Biochemist: The target is a putative zinc ribbon domain-containing protein.

Its sequence is: MEKTYKNCQSCGMPIKKDPSGGGTNKDGSQNSMYCSYCFVEGEFTSPEIDTAEKMQVFCKVKLKEMGFPGFIAGFFTKGIPKLERWKLK

The starting nanobody is: EVQLVESGGGVVQPGGSLRLSCAASGFTISLDMTAWYRQAAGIERELIASIDFNGNIAYVDSVKGRFTISRDNSENTMYLQMNSLRAEDTGLYYCARADLLEDHRLYWGQGTLVTVSS

Here is the predicted structure of the unmutated complex.
């Protein structure tokens, strides 16, 4: 394990917020790149969200449902395409 | 359990200032997305300011330049500094936690009343 990430490289959540301390690899070992809500036993938990744009839309929809104006929801999700998961496809 | 407790509301003259506090428990405020909302009589609750877990801050236009959101991580508390208050700022002010990961919903406080009147 040569690099640790402060934020999940799929969804952007702080790893410190994850009570499991990160996701799991196929062999059950802890993954330090993704959170446990995104990555379990070597697989992404929502395989249909397979582009940065789909992840951004998902997050924006949830924020708008909470009353965030669209421009604010866009502001908070603009960093998602820079996460490592979306660079490696 | 997640709790948010607002305080600091009161009566203030137009042009005055007020500082609201939001004491959080059951979660770490610096690791989450939190926001201030307000509700005037007969109007839907509206978001006015928010801060995310990276420290990015956004305001709606009606308060931009007059209100400042901040937090004190050692006290697990969020603040709203309100300056240049106007009668239209009168309302019940709520802090909220926006959980985008587990529950995909808001957790609310009870609100603190701000009245701007001469």
């Amino acid at each position: 394990m040569e690099k640790t990430y402060k934020n999940c490289q799929s969804c952007g959540m702080p790893i410190k917020k994850d009570p499991s301390g990160g996701g799991t690899n196929k062999d059950g070992s802890q993954n330090s790149m993704y959170c446990s809500y995104c990555f379990v036993e070597g697989e992404f938990t929502s395989p249909e969200i397979d582009t940065a744009e789909k992840m951004q839309v998902f997050c924006k929809v949830k924020l708008k449902e909470m009353g965030f104006p669209g421009f604010i929801a866009g502001f908070f999700t603009k960093g998602i395409p820079k996460l490592e998961r979306w660079k490696l496809k | 359990e997640v709790q948010l407790v607002e305080s600091g509301g009161g009566v203030v003259q137009p042009g005055g200032s007020l500082r609201l506090s939001c004491a959080a428990s059951g979660f770490t405020i610096s690791l989450d997305m939190t926001a201030w909302y307000r509700q005037a009589a007969g109007i839907e609750r509206e978001l006015i300011a928010s801060i995310d877990f990276n420290g990015n801050i956004a305001y709606v236009d009606s308060v931009k330049g007059r209100f400042t959101i901040s937090r004190d991580n050692s006290e697990n508390t969020m603040y709203l500094q309100m300056n240049s208050l106007r009668a239209e700022d009168t309302g019940l002010y709520y802090c909220a936690r926006a959980d985008l990961l587990e529950d995909h919903r808001l957790y609310w406080g009870q609100g603190t009343l701000v009245t701007v009147s001469s």

Structural biologist: All structures and binding outcomes here are computed predictions, not measurements.

Biochemist: Numbering each chain sequentially, is Asn56→Val in the binder an upgrade over the starting design?

Structural biologist: No, it's predicted to be a large downgrade. Asn56, in CDR2, rests against the target's Phe75 and Phe76. Valine branches close to the backbone and may fit poorly there, but the variant can't be placed reliably, so that is conjecture. The starting design stays.

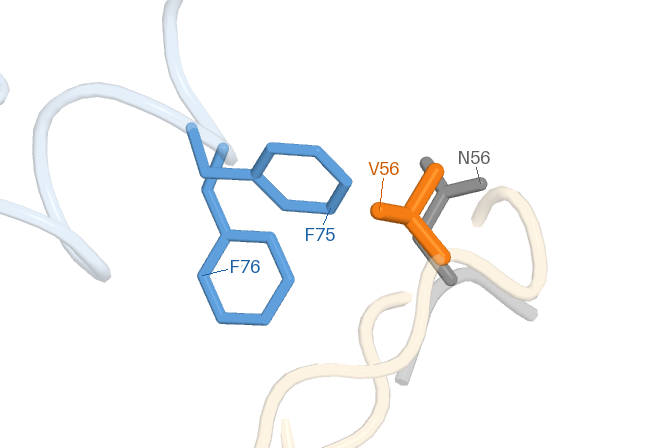
Asn56→Val beside the target's Phe75 and Phe76, with the old side chain gray, the new one orange and target residues blue. Each close-up shows one of several predicted models, with close polar atoms joined by dashes; the description keeps to bonds found in a majority of the models.

Biochemist: How does Leu101→Phe alter the interaction?

Structural biologist: The predicted interaction is enhanced, making this the running best. In CDR3, leucine touches the target's Met13 and Tyr37. Phenylalanine keeps Met13 and trades Tyr37 for Cys11, Gly12 and Lys17, while binder Leu100 shifts from target Met66 to Cys59. A broad ring probably covers this patch better.

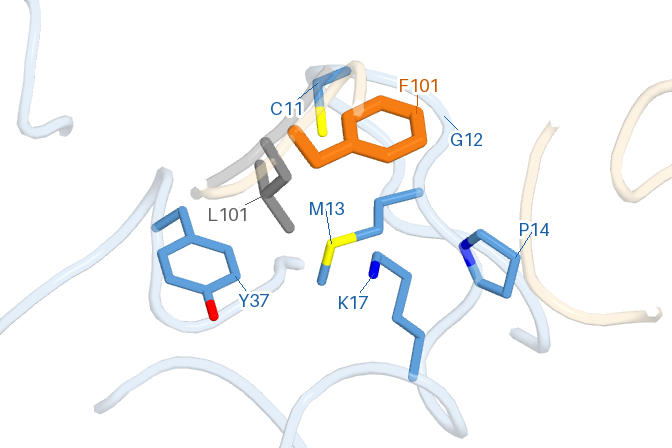
Leu101→Phe with the target's Cys11, Gly12, Met13, Lys17 and Tyr37.

Biochemist: Which direction does binding move with Met33→Leu?

Structural biologist: Downward, in the prediction, so methionine stays. This CDR1 residue lies against the target's Leu63, Phe68 and Phe76. Leucine keeps both rings but misses Leu63, and binder Ser50 loses Phe68. The longer, more flexible methionine seems better shaped for this hydrophobic cluster.

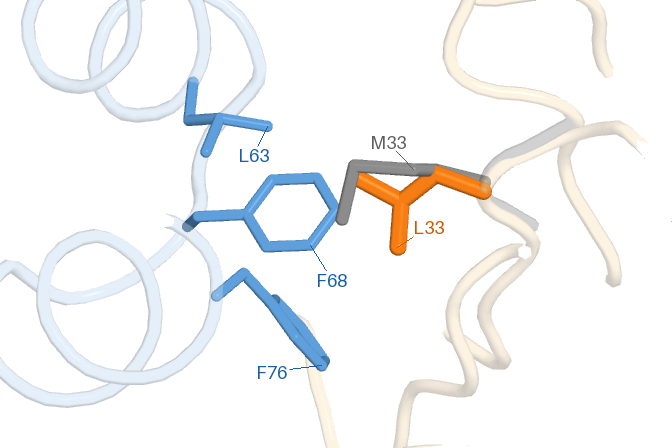
Met33→Leu among the target's Leu63, Phe68 and Phe76.

Biochemist: Is Asp32→Glu + Leu100→Tyr neutral as far as binding goes?

Structural biologist: Yes, it's predicted to be about neutral, and the running best stands. Either acid at CDR1 position 32 forms a salt bridge with the target's Lys17. In CDR3, tyrosine keeps leucine's contacts with target Cys59 and Leu63 and adds Lys62 and Met66, without evident benefit.

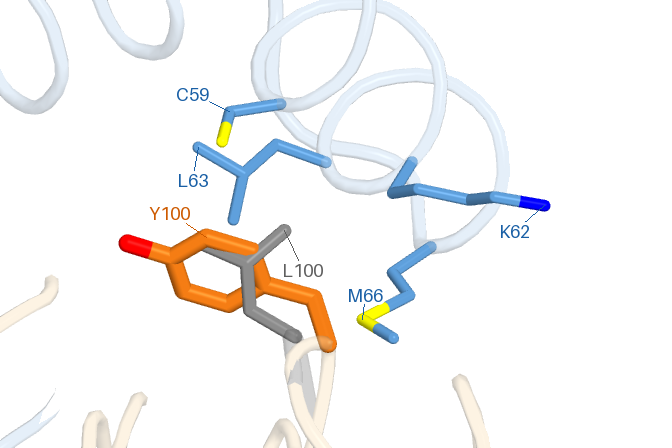
Leu100→Tyr beside the target's Cys59, Lys62, Leu63 and Met66.

Biochemist: Is Asp32→Glu + Leu100→Tyr + His104→Tyr an upgrade over the running best?

Structural biologist: Yes, it's a predicted upgrade, and all three carry forward. In CDR3, His104 touches the target's Lys62, whereas tyrosine also reaches Phe58. Only this substitution separates the variant from the previous one, so it makes the difference in this setting, plausibly through aromatic packing.

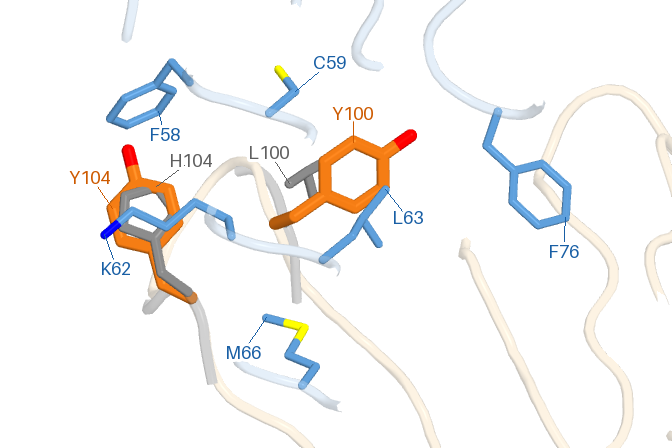
Leu100→Tyr + His104→Tyr with the target's Phe58, Cys59, Lys62 and Leu63.

Biochemist: What does Asn56→Ser + Ala58→Trp do to the interaction?

Structural biologist: The modelled interaction is greatly diminished, so neither CDR2 substitution is kept. Serine preserves asparagine's contacts with the target's Phe75 and Phe76. Alanine nestles against those rings and Ile72, but tryptophan touches only Ile72. Excess bulk is the likelier culprit, though the two changes aren't separated.

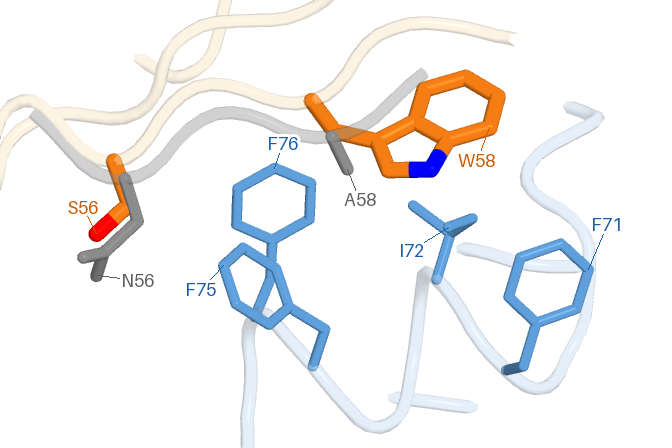
Asn56→Ser + Ala58→Trp near the target's Ile72, Phe75 and Phe76.

Biochemist: Which way does binding go with Ser50→Ile + Phe101→Gln?

Structural biologist: Sharply downward, by prediction, and the running best holds. At CDR2 position 50, isoleucine adds the target's Ile72 to serine's Phe68 and Phe76. Gln101 keeps target Met13 but exchanges Cys11 and Gly12 for Tyr37. The binder's own framework Tyr37 also loses its hydrogen bond to the target's Met66 backbone. Crowding at 50 or losing the ring at 101 could be responsible.

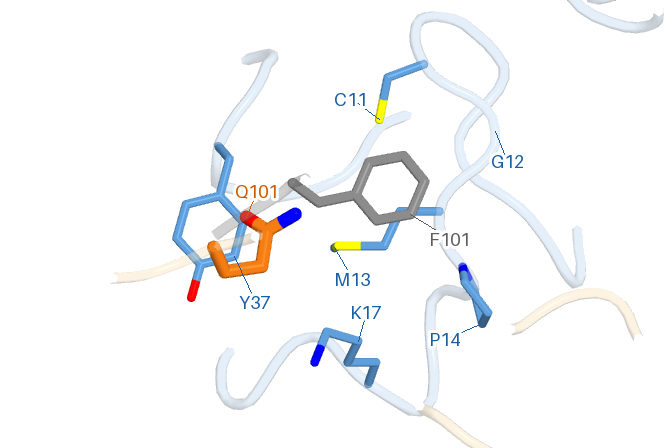
Phe101→Gln with the target's Cys11, Gly12, Met13 and Tyr37.

Biochemist: Is Glu32→Asp + Asp52→Asn + Tyr100→Leu a neutral change?

Structural biologist: No, it's predicted to be detrimental and is dropped. Asp32 keeps the salt bridge to the target's Lys17 but no longer packs against it, and binder Asp99 loses its bridge to that lysine. Position 52, in CDR2, still touches target Phe76, while position 100 swaps target Cys59 for Met66. A looser hold on Lys17 may contribute, but no substitution is isolated.

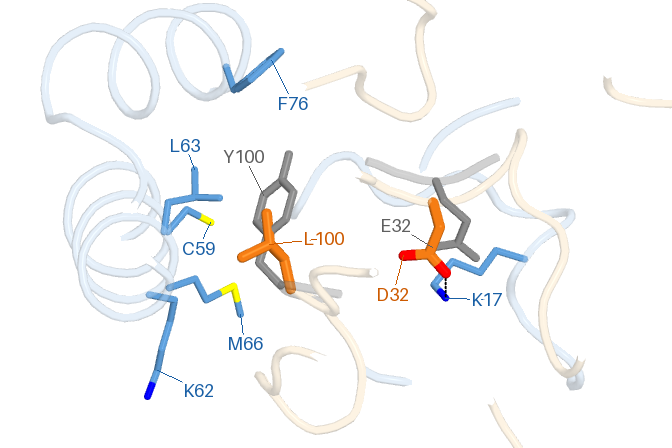
Glu32→Asp + Tyr100→Leu with the target's Lys17, Cys59, Leu63 and Met66.

Biochemist: Does Glu32→Met + Ser50→Lys + Phe101→Leu improve on the running best?

Structural biologist: No, it's a steep predicted downgrade, and nothing carries over. With no trustworthy pose, I can reason only from the old contacts. The variant removes an acid from the target's Lys17, puts a long, charged side chain beside its Phe68 and Phe76, and takes a ring away from its Cys11, Gly12 and Met13. Any of these could hurt.

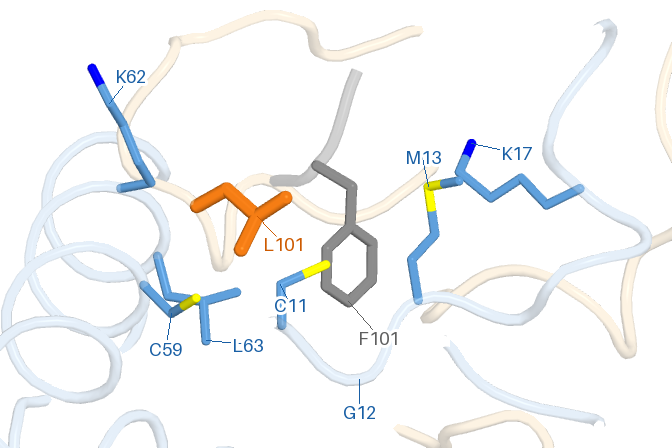
Phe101→Leu, laid onto the earlier design's pose, near the target's Cys11, Gly12 and Met13.

Biochemist: How does Phe101→Trp + Leu106→Ala affect the interaction?

Structural biologist: It's enhanced in the prediction, and this becomes the running best. Tryptophan keeps the target's Cys11 and Met13, leaves Gly12, and reaches Tyr37, Cys38 and Phe58. Further along CDR3, alanine gives up leucine's contact with target Met66, and Tyr104 lets go of target Phe58 and Lys62. The larger ring plausibly drives the gain, although Ala106 may help the loop settle.

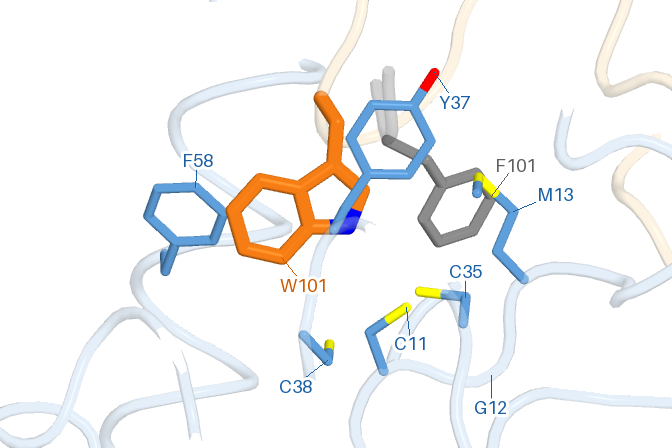
Phe101→Trp among the target's Cys11, Met13, Tyr37, Cys38 and Phe58.

Biochemist: Where does binding move with Leu31→Asp + Asp99→Met?

Structural biologist: Far downward, as modelled, so both are discarded. Leu31, in CDR1, lies along the target's Lys16 and Lys17, while Asp99, in CDR3, touches its Met13 and pairs with Lys17. Methionine can't form that salt bridge, and aspartate may suit the lysines' hydrocarbon stems poorly. The variant's placement is too uncertain to confirm either idea.

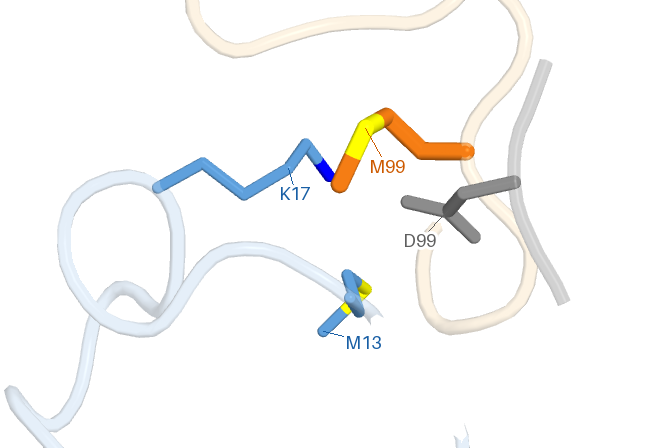
Asp99→Met, laid onto the earlier design's pose, beside the target's Met13 and Lys17.

Biochemist: Is Tyr100→Leu neutral on its own?

Structural biologist: No, it's predicted to be strongly detrimental, so tyrosine stays. In the running best it touches the target's Cys11, Cys59, Leu63 and Thr77, of which leucine retains only Leu63. Introducing tyrosine alongside Glu32 makes little difference in the earlier setting, so its value probably depends on its neighbours, perhaps Trp101.

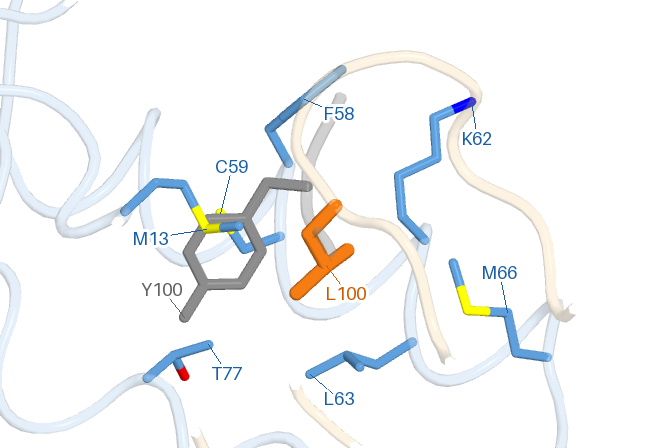
Tyr100→Leu with the target's Cys59, Leu63 and Thr77.

Biochemist: Is Leu31→Tyr + Asp99→Lys an upgrade?

Structural biologist: No, it's a major predicted downgrade and isn't adopted. Tyr31 keeps the target's Lys17 but loses Lys16. Lys99 gives up target Met13 and the Lys17 salt bridge, merely grazing Lys62 and Met66, and binder Glu32 loses its bridge too. Reversing a charge beside Lys17 is the likely problem, though Tyr31 may share the blame.

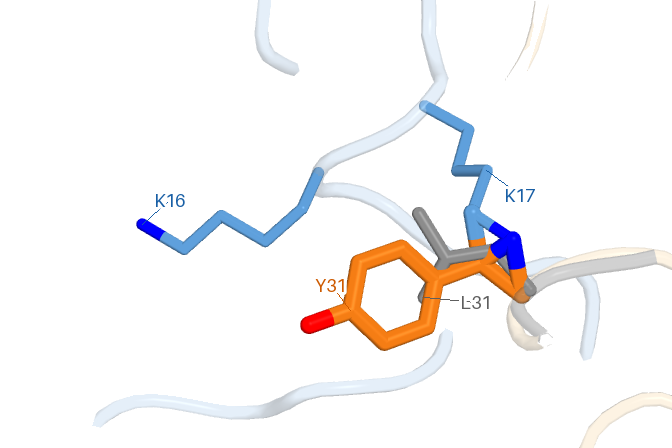
Leu31→Tyr beside the target's Lys16 and Lys17.

Biochemist: How does the interaction respond to Leu31→Glu + Asp52→Asn?

Structural biologist: It's predicted to be much diminished, leaving the running best unchanged. Leu31 lies against the target's Lys16 and Lys17, and Asp52 against its Phe76, but no dependable pose shows what replaces those contacts. An acid near lysines sounds attractive, yet nonpolar packing may matter more at 31. Removing the charge at 52 could also carry a cost.

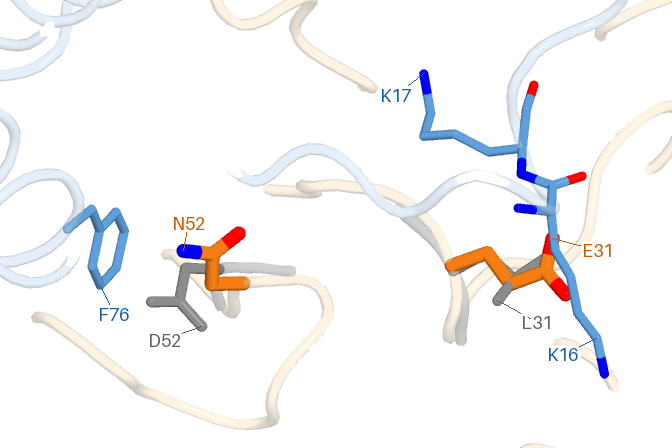
Leu31→Glu + Asp52→Asn, laid onto the earlier design's pose, with the target's Lys16, Lys17 and Phe76.

Biochemist: Which direction does binding take with Ile57→Trp + Tyr104→Met?

Structural biologist: Predicted binding stays about flat, so neither is taken up. Either residue at CDR2 position 57 only brushes the target's Phe75 and Phe76. Tyr104 is by now hardly engaged, whereas methionine meets target Lys17, Pro19 and Tyr37. The hydrogen bond to that Tyr37 passes from binder Glu102 to Asp103, while binder Trp101 and Ala58 lose target Met13 and Phe75, respectively. Gains and losses may cancel.

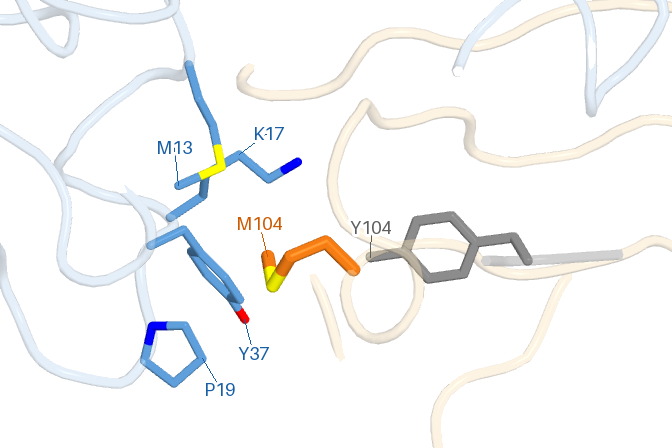
Tyr104→Met, with the old binder laid onto the new pose, near the target's Lys17, Pro19 and Tyr37.

Biochemist: Is Tyr59→Phe + Trp101→Val neutral for binding?

Structural biologist: No, it's predicted to be severely detrimental and is set aside. Tyr59, in CDR2, only skims the target's Phe71 and Ile72, whereas Trp101 spans its Cys11, Met13, Tyr37, Cys38 and Phe58. Valine is probably too small to cover that surface, but the substitutions come together and the new pose is unreliable.

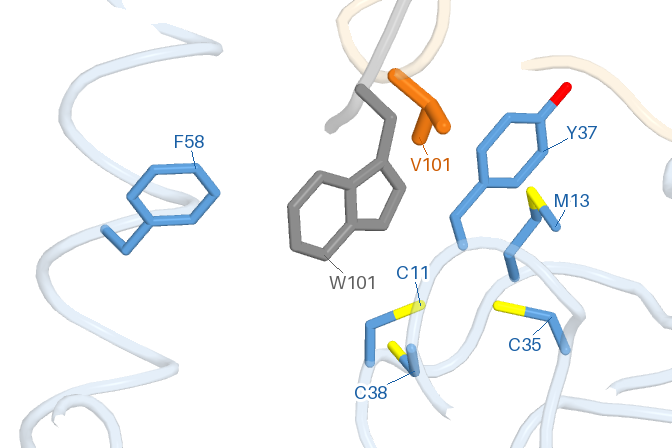
Trp101→Val with the target's Cys11, Met13, Tyr37, Cys38 and Phe58.

Biochemist: Which design is best overall?

Structural biologist: The one carrying Asp32→Glu + Leu100→Tyr + Leu101→Trp + His104→Tyr + Leu106→Ala. It's predicted to bind far better than the start, and its interface is modelled with confidence.

Its sequence is: EVQLVESGGGVVQPGGSLRLSCAASGFTISLEMTAWYRQAAGIERELIASIDFNGNIAYVDSVKGRFTISRDNSENTMYLQMNSLRAEDTGLYYCARADYWEDYRAYWGQGTLVTVSS

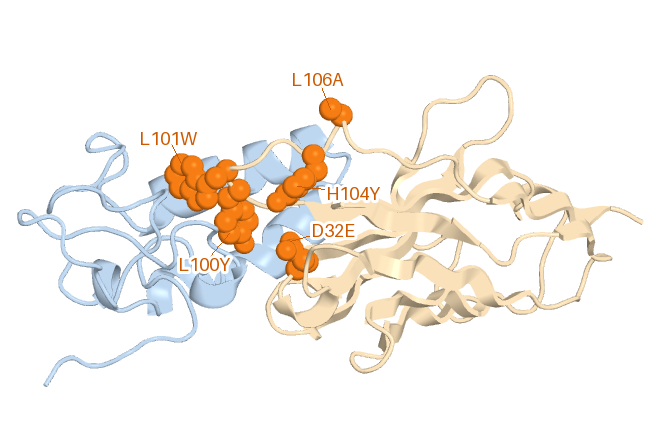
The whole final complex, with the target pale blue, the binder pale orange and side chains that differ from the start as orange spheres.

Biochemist: So what does this target want from a binder?

Structural biologist: The predictions favor large aromatics in CDR3. Trp101 covers the target's patch around Cys11, Met13, Tyr37 and Phe58, and alongside it Tyr100 reaches target Cys59, Leu63 and Thr77. Tyrosine at 104 helps in the Phe101 setting but seems replaceable later.

They also favor acids at binder positions 32 and 99, both paired with the target's Lys17, with Leu31 packed alongside. The target's hydrophobic face around Phe68, Phe75 and Phe76 appears to suit flexible Met33 and compact Ser50, Asp52, Asn56 and Ala58. The best design also retains hydrogen bonds from binder Glu102 to target Tyr37, and from binder Tyr37 to the target's Met66 backbone.

The clearest things to avoid are valine at 56, leucine at 33, and leucine at 100 once Trp101 is present. From combined substitutions, and so less certainly, the predictions also disfavor bulk at 50 or 58, small or polar residues at 101, replacing Leu31, and removing the acids at 32, 52 or 99.